# Mutating a minibinder against ribosomal protein L22

The target is 50S ribosomal protein L22 from Bacillota.

Target sequence: MSKKKIEQSVRHRATELIKEKGYISPVDLLVKMERLTSKQVEDWRFKRIPYLERVTVGNLAKLNHTMKALKKFANEQNLKPSITTYKSWGKGPKKLLRFSKTGNPYMEELYSTHYVRVKSKRKSEAEKKDE

Starting binder sequence: SFEERIKEIVREEPDKMTENFLDELIRILRNYPGREEFLKDLIDAAEDSGAAELIHIFERALQ

Predicted complex (target, then binder):
């Protein structure tokens, strides 16, 4: 898939996620783009998979471009970045999940950053009235 | 109590908060007395358990 097609797909699927959920996570985007399955995400959440990239479809260059396109889209849509924490599911102590093969802090933050639509019904109405 | 059971699930077993269960919970909470404080408690529980998906669902329900 070309870089243009990746960007088009990101815009399309991210728009769907905003409508459905009000925010975009990189994990949900990759599922929407068919680079991960919900089963693979579940297995990762239960720590049956040691890091998410192990099962994600696409080489690192394409995944990096996907994340760049997501950040660009989020900025264009004035979405608020919100760094989150993913801990393991299941019984026993919750442990931090890992996204990338190396656990590089930059990549971990990138994958764990959600982009949230923050305009409330009240705030949006107030902004219109101020004009 | 109902509130303590839900908080316990979010804190201990957040995977049990399925999409269908969340939809029903949010619908019930629309007219629930004390919903604001309860949702804030649920956000705290989700942060503690690292249930990243739930945080924004509960925040959106707060509006």
């Amino acid at each position: 898939m070309s870089k243009k097609k990746i960007e088009q797909s990101v815009r399309h699927r991210a728009t769907e996620l905003i409508k459905e959920k009000g925010y975009i996570s990189p994990v949900d985007l990759l599922v929407k783009m068919e680079r991960l399955t919900s089963k693979q995400v579940e297995d990762w959440r239960f720590k049956r998979i040691p890091y998410l990239e192990r099962v994600t479809v696409g080489n690192l260059a394409k995944l990096n471009h996907t994340m760049k396109a997501l950040k660009k889209f989020a900025n264009e849509q004035n979405l608020k970045p919100s760094i989150t924490t993913y801990k393991s599911w299941g019984k026993g102590p919750k442990k931090l999940l890992r996204f990338s093969k190396t656990g590089n802090p930059y990549m971990e933050e990138l994958y764990s950053t959600h982009y949230v639509r923050v305009k409330s019904k009240r705030k949006s109405e107030a902004e219109k009235k101020d004009e | 109590s109902f509130e303590e059971r839900i908080k316990e699930i979010v804190r201990e077993e957040p995977d049990k908060m399925t999409e269908n269960f969340l939809d029903e919970l949010i619908r019930i909470l629309r007219n629930y007395p004390g919903r604001e404080e309860f949702l804030k408690d649920l956000i705290d529980a989700a942060e503690d358990s690292g249930a990243a998906e739930l945080i924004h669902i509960f925040e959106r329900a707060l509006q």

All structures and outcomes here are computed predictions, and none has been tested experimentally.

## Step 1: G50E and R60Y

The starting binder is our first template, the design to beat, and receives G50E and R60Y. Its loop residue Gly50 makes backbone hydrogen bonds to target Arg45 and Lys87, while Arg60 in helix 4 bonds to the backbone of target Lys21. The predicted consequence for complex formation is a large loss.

The variant has no reliable placement on the target, and the template stays. Replacing glycine may disturb the loop, but the two mutations cannot be separated here.

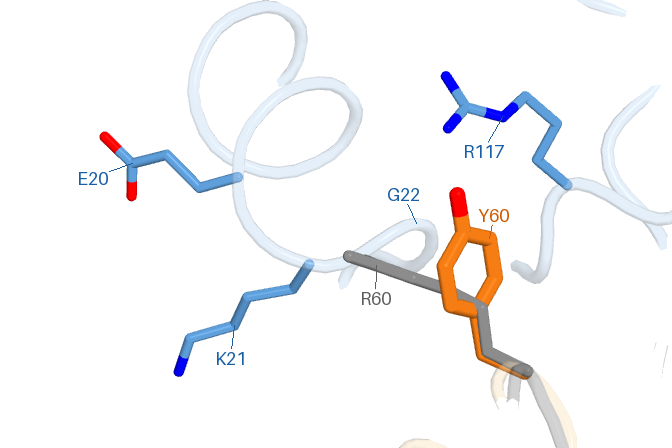
R60Y laid onto the template's pose near target Glu20, Lys21, Gly22 and Arg117, with the old side chain gray, the new one orange and target residues blue. Only one of the repeated predictions is pictured each time, with dashes for its possible hydrogen bonds; the text goes by what most predictions agree on, which may be fewer bonds.

## Step 2: D15I

Binder Asp15, in the loop after helix 1, rests against target Trp89. Applied to the template, D15I is predicted to strongly disfavor binding.

No dependable complex emerges. Although a hydrophobic residue seems a natural partner for tryptophan, this loop may need a polar side chain.

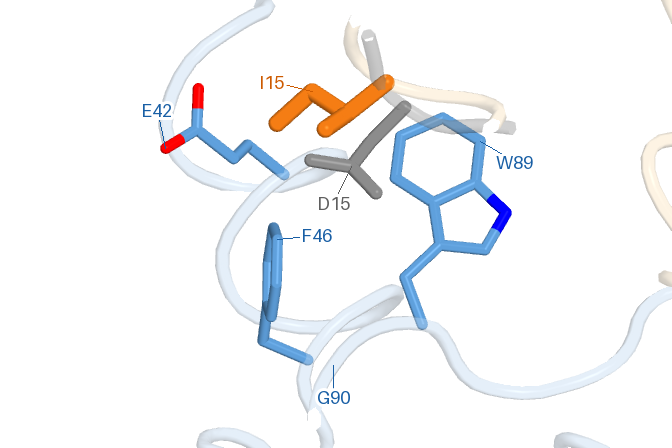
D15I with target Glu42, Phe46, Trp89 and Gly90.

## Step 3: R60F

R60F puts an aromatic ring in place of the binder arginine that bonds to the backbone of target Lys21. If we introduce it, we expect looser binding.

Phe60 lies against target Arg117 and Lys119, with a backbone hydrogen bond to the latter, and binder Glu13 gains a salt bridge to target Lys91. These additions do not explain the decline, though the site may prefer a polar residue.

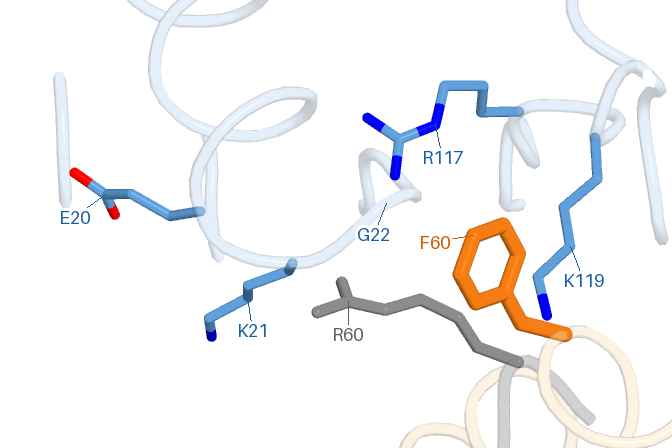
R60F with target Glu20, Lys21, Gly22, Arg117 and Lys119.

## Step 4: D15L

D15L replaces the binder aspartate beside target Trp89 with leucine. The computed effect on complex formation is a large loss.

The binder again lacks a trustworthy placement. Leucine does not share isoleucine's branching next to the backbone, so lost polarity is the likelier common cause.

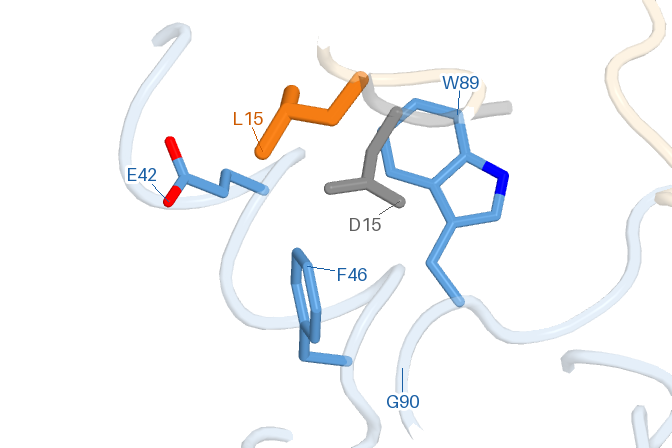
D15L with target Glu42, Phe46, Trp89 and Gly90.

## Step 5: D15N and D48T

D15N and D48T neutralize two binder residues: Asp15, against target Trp89, and Asp48 in helix 3, whose backbone bonds to target Lys87. Applied together, they are about binding-neutral in the prediction, so the template stays.

Asn15 and Thr48 preserve those contacts, and binder Glu53 adds a backbone hydrogen bond with target Tyr23. Unless opposing effects cancel, neither negative charge appears essential.

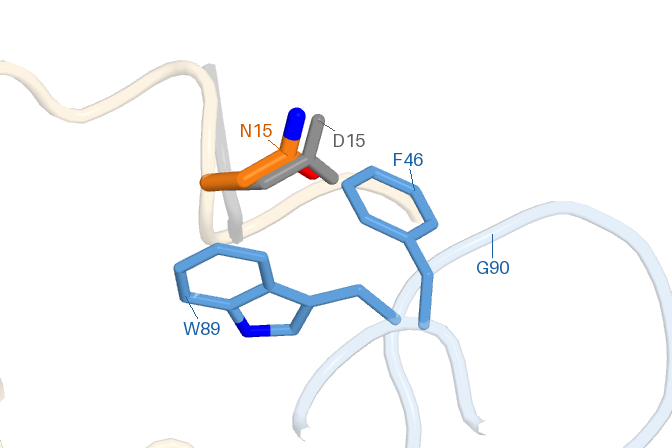
D15N with target Phe46, Trp89 and Gly90.

## Step 6: E12W and S49Q

Binder Glu12 in helix 1 makes a backbone hydrogen bond to target Lys94, and Ser49 in helix 3 grazes target Lys87 and Lys94. If we introduce E12W and S49Q, we expect much looser binding.

No convincing bound arrangement results. Larger side chains may crowd the approach to these lysines, though either mutation could be responsible.

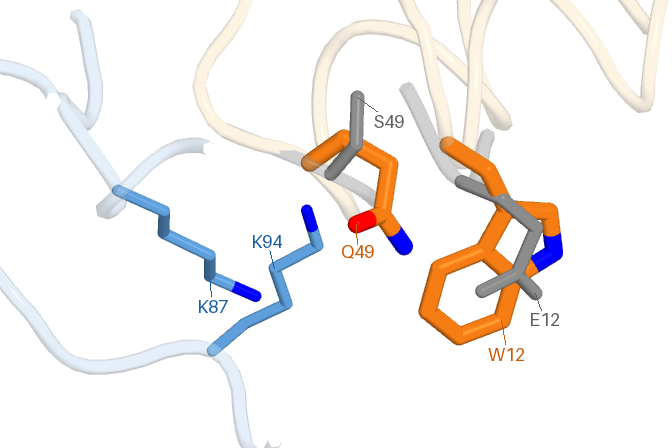
S49Q and E12W with target Lys87 and Lys94.

## Step 7: G50S

G50S adds a small side chain where the binder's backbone bonds to target Arg45 and Lys87. Its predicted consequence for complex formation is a large loss.

Even serine leaves the binder without a reliable placement. Glycine permits close approaches and backbone angles that other residues resist, and this loop probably needs one or both. That would also fit step 1.

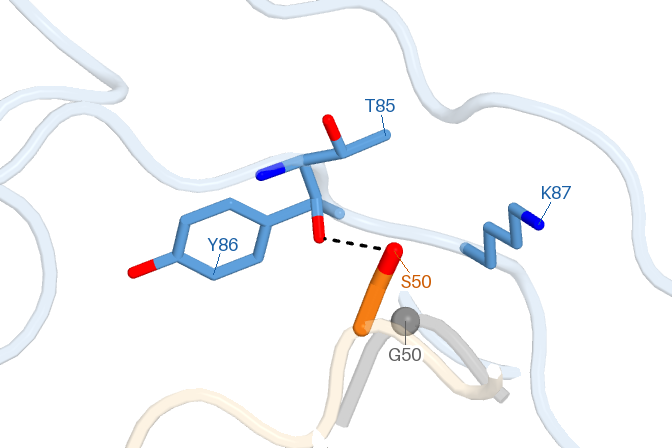
G50S with target Thr85, Tyr86 and Lys87.

## Step 8: D15E

D15E lengthens the binder side chain beside target Trp89 by one methylene and keeps its charge. Applied to the template, it is predicted to favor binding, and it is carried forward.

Glu15 contacts both Phe46 and Trp89 of the target and hydrogen-bonds to the backbone of target Gly90. Binder Glu13 also settles against target Lys91. The added length probably lets the carbon portion cover the aromatic rings while the carboxylate reaches a polar partner.

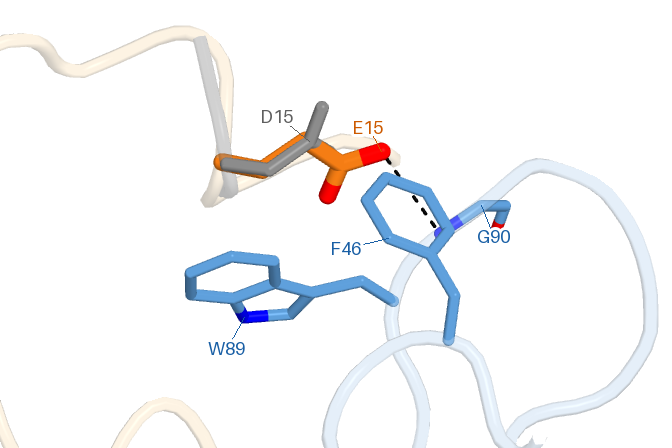
D15E with target Phe46, Trp89 and Gly90.

## Step 9: A52Y and R60S

In binder helix 4, Ala52 sits against target Thr84 and Tyr86, while Arg60 now only brushes target Lys21, Gly22 and Arg117. With A52Y and R60S introduced, we expect much looser binding.

Tyr52 keeps alanine's partners, reaches target Tyr23 and His114, and hydrogen-bonds to target Tyr86. Ser60 bonds to target Lys119. However, the bond between the backbones of binder Gly50 and target Lys87 disappears. The bulky ring may displace that loop, although R60S could contribute to the loss.

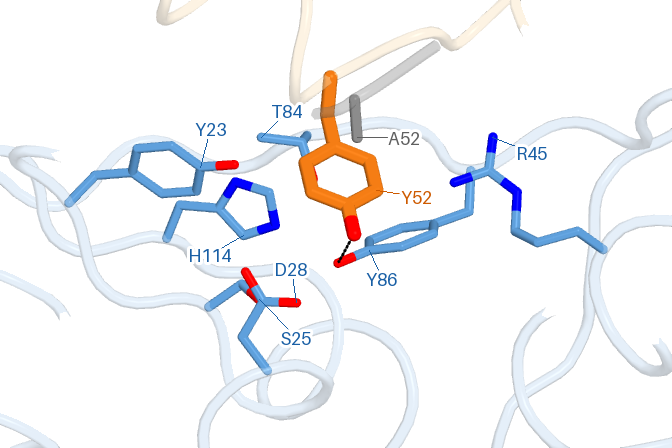
A52Y with target residues including Tyr23, Arg45, Thr84, Tyr86 and His114.

## Step 10: E15H and R60S

E15H replaces the binder glutamate engaging target Phe46, Trp89 and Gly90, and R60S shortens the arginine skimming target Lys21, Gly22 and Arg117. The modelled result for complex formation is a large loss.

His15 keeps both aromatic contacts but lacks the Gly90 bond, binder Glu13 leaves target Lys91, and Ser60 hardly reaches target Lys119. The missing bond is a plausible cause, but R60S, shared with step 9, remains a suspect.

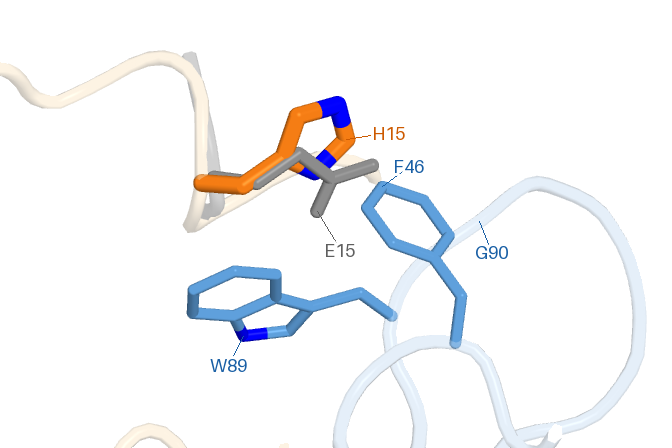
E15H with target Phe46, Trp89 and Gly90.

## Step 11: G50L and H56E

Binder Gly50 bonds to target Arg45 and Lys87. His56, in helix 4, lies against target Tyr23, His114 and Val116 and hydrogen-bonds to His114. Applied to the template, G50L and H56E strongly disfavor predicted binding.

The complex is too uncertain to read contacts from, as with the earlier Gly50 replacements. Losing glycine could suffice, so this pair says little about position 56.

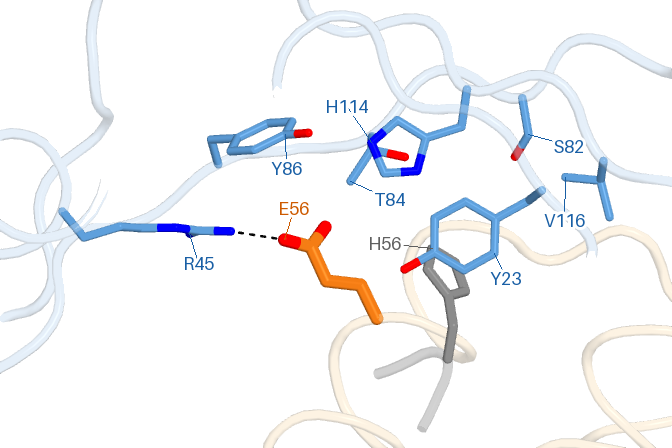
H56E with target residues including Tyr23, Thr84, Tyr86, His114 and Val116.

## Step 12: R11Y

Binder Arg11, in helix 1, makes only glancing contact with target Lys94. If we introduce R11Y, we expect roughly steady binding, and the template is kept.

Tyr11 is just as marginal a neighbor of Lys94. The position probably lies too far out for this change in chemistry to matter.

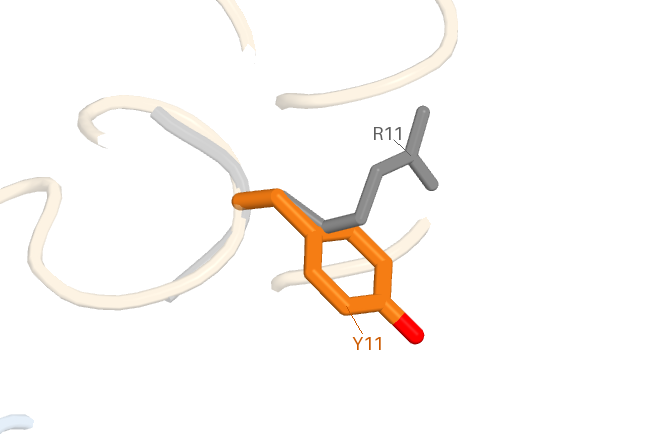
R11Y, with no target residue near enough to draw.

## Step 13: H56E

H56E now comes alone, replacing the binder histidine that meets target Tyr23, His114 and Val116. Its predicted consequence for complex formation is a large loss.

Glu56 still touches Tyr23 and hydrogen-bonds to His114, but no longer contacts Val116. This partly hydrophobic patch likely suits a flat ring better than a carboxylate, which is costly to remove from water.

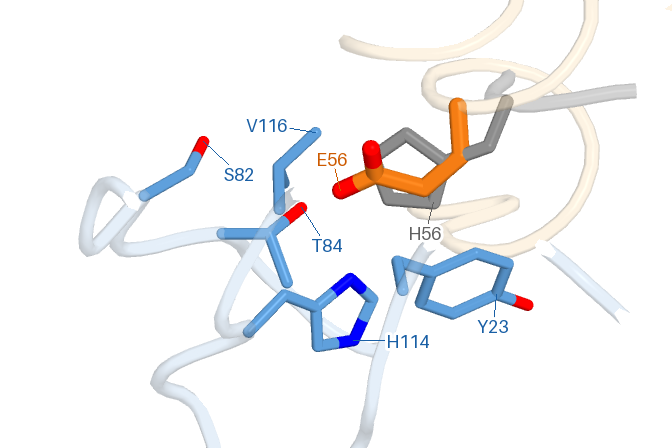
H56E with target Tyr23, Ser82, Thr84, His114 and Val116.

## Step 14: D48K and R60N

D48K reverses the charge where the binder's backbone bonds to target Lys87, and R60N replaces the arginine lightly touching target Lys21, Gly22 and Arg117. Applied to the template, the pair is predicted to favor binding, and both are carried forward.

Lys48 keeps the backbone bond, and Asn60 just grazes target Lys119, so the contacts do not explain the gain. Removing a positive charge near target Arg117 and Lys119 might help, but neither mutation can be credited alone.

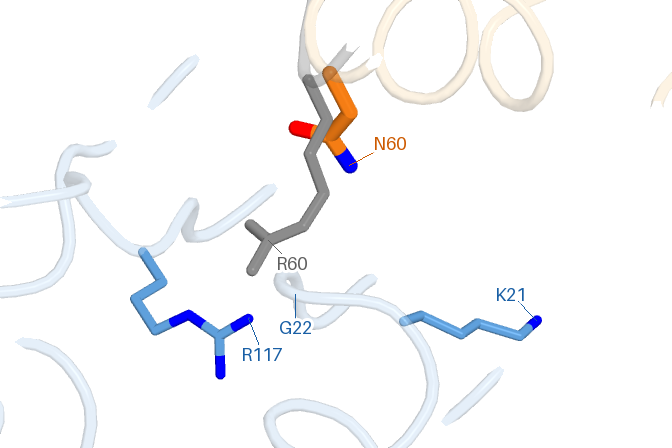
R60N with target Lys21, Gly22 and Arg117.

## Step 15: A52P

Binder Ala52 rests on target Thr84 and Tyr86 near the start of helix 4. If we introduce A52P, we expect tighter binding, and it joins the template.

Pro52 retains both contacts and adds target His114. Proline is often tolerated in a helix's first turn, and its compact ring may fill space and stiffen the backbone without the crowding suspected for tyrosine.

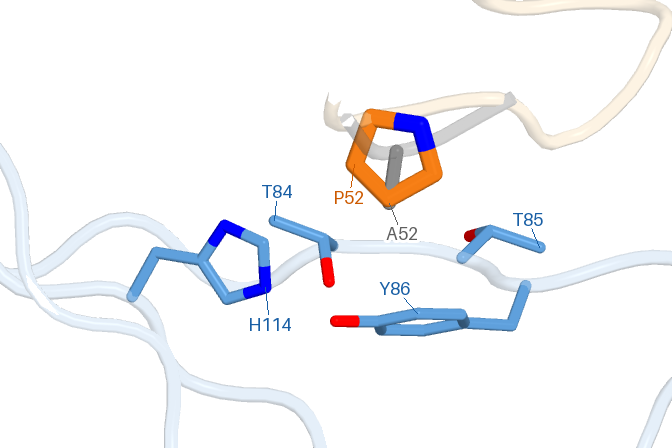
A52P with target Thr84, Thr85, Tyr86 and His114.

## Step 16: E15I

E15I removes the binder glutamate that lies on target Phe46 and Trp89 and bonds to the backbone of Gly90. The computed consequence for complex formation is a large loss, so Glu15 stays.

Ile15 touches target Glu42, Phe46 and Trp89, and binder Pro14 gains contact with Trp89. However, the Gly90 bond is gone, as is the contact between binder Glu13 and target Lys91. Hydrophobic contact apparently cannot replace a polar tip here, consistent with steps 2 and 4.

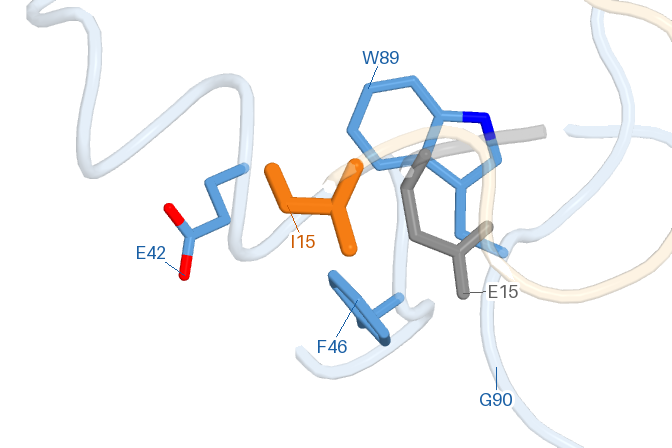
E15I with target Glu42, Phe46, Trp89 and Gly90.

## The design with D15E, D48K, A52P and R60N

The best design overall is the template from step 15, predicted to bind far better than the start, with a confidently modelled interface.

Final binder sequence: SFEERIKEIVREEPEKMTENFLDELIRILRNYPGREEFLKDLIDAAEKSGAPELIHIFENALQ

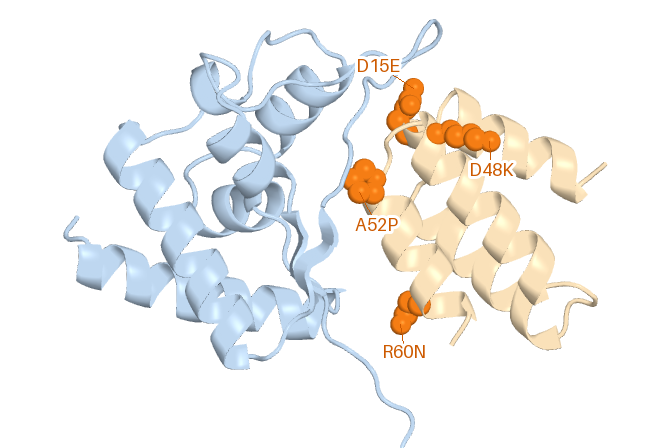
The whole final complex, with the target pale blue, the binder pale orange and side chains that differ from the start as orange spheres.

## What the target wants from a binder

The predictions favor an interface built on binder positions 15, 50, 52 and 56. Position 15 does best with glutamate, long enough to lie on target Phe46 and Trp89 and able to bond to the Gly90 backbone. Position 50 calls for glycine, whose backbone meets target Arg45 and Lys87. A compact proline at 52 fits target Thr84, Tyr86 and His114, and histidine at 56 offers a ring to target Tyr23 and a hydrogen bond to His114.

Around this core, binder Glu53 forms a salt bridge with target Arg45, and binder Glu12 and Lys48 make backbone bonds to target Lys94 and Lys87, respectively. Binder Glu13 touches target Lys91. In the final model, target Lys119 hydrogen-bonds to binder Asn60 and contacts binder Gln63, though Asn60 and Lys48 are supported only as a pair.

The predictions argue against isoleucine or leucine at 15, a side chain at 50, glutamate at 56 and phenylalanine at 60. Added bulk at 12, 49 or 52 is also suspect, but only from paired mutations. Several poorer variants gain contacts, so preserving the hydrogen bonds to the target's backbone at Lys87 and Gly90 looks more useful than simply touching more of its surface.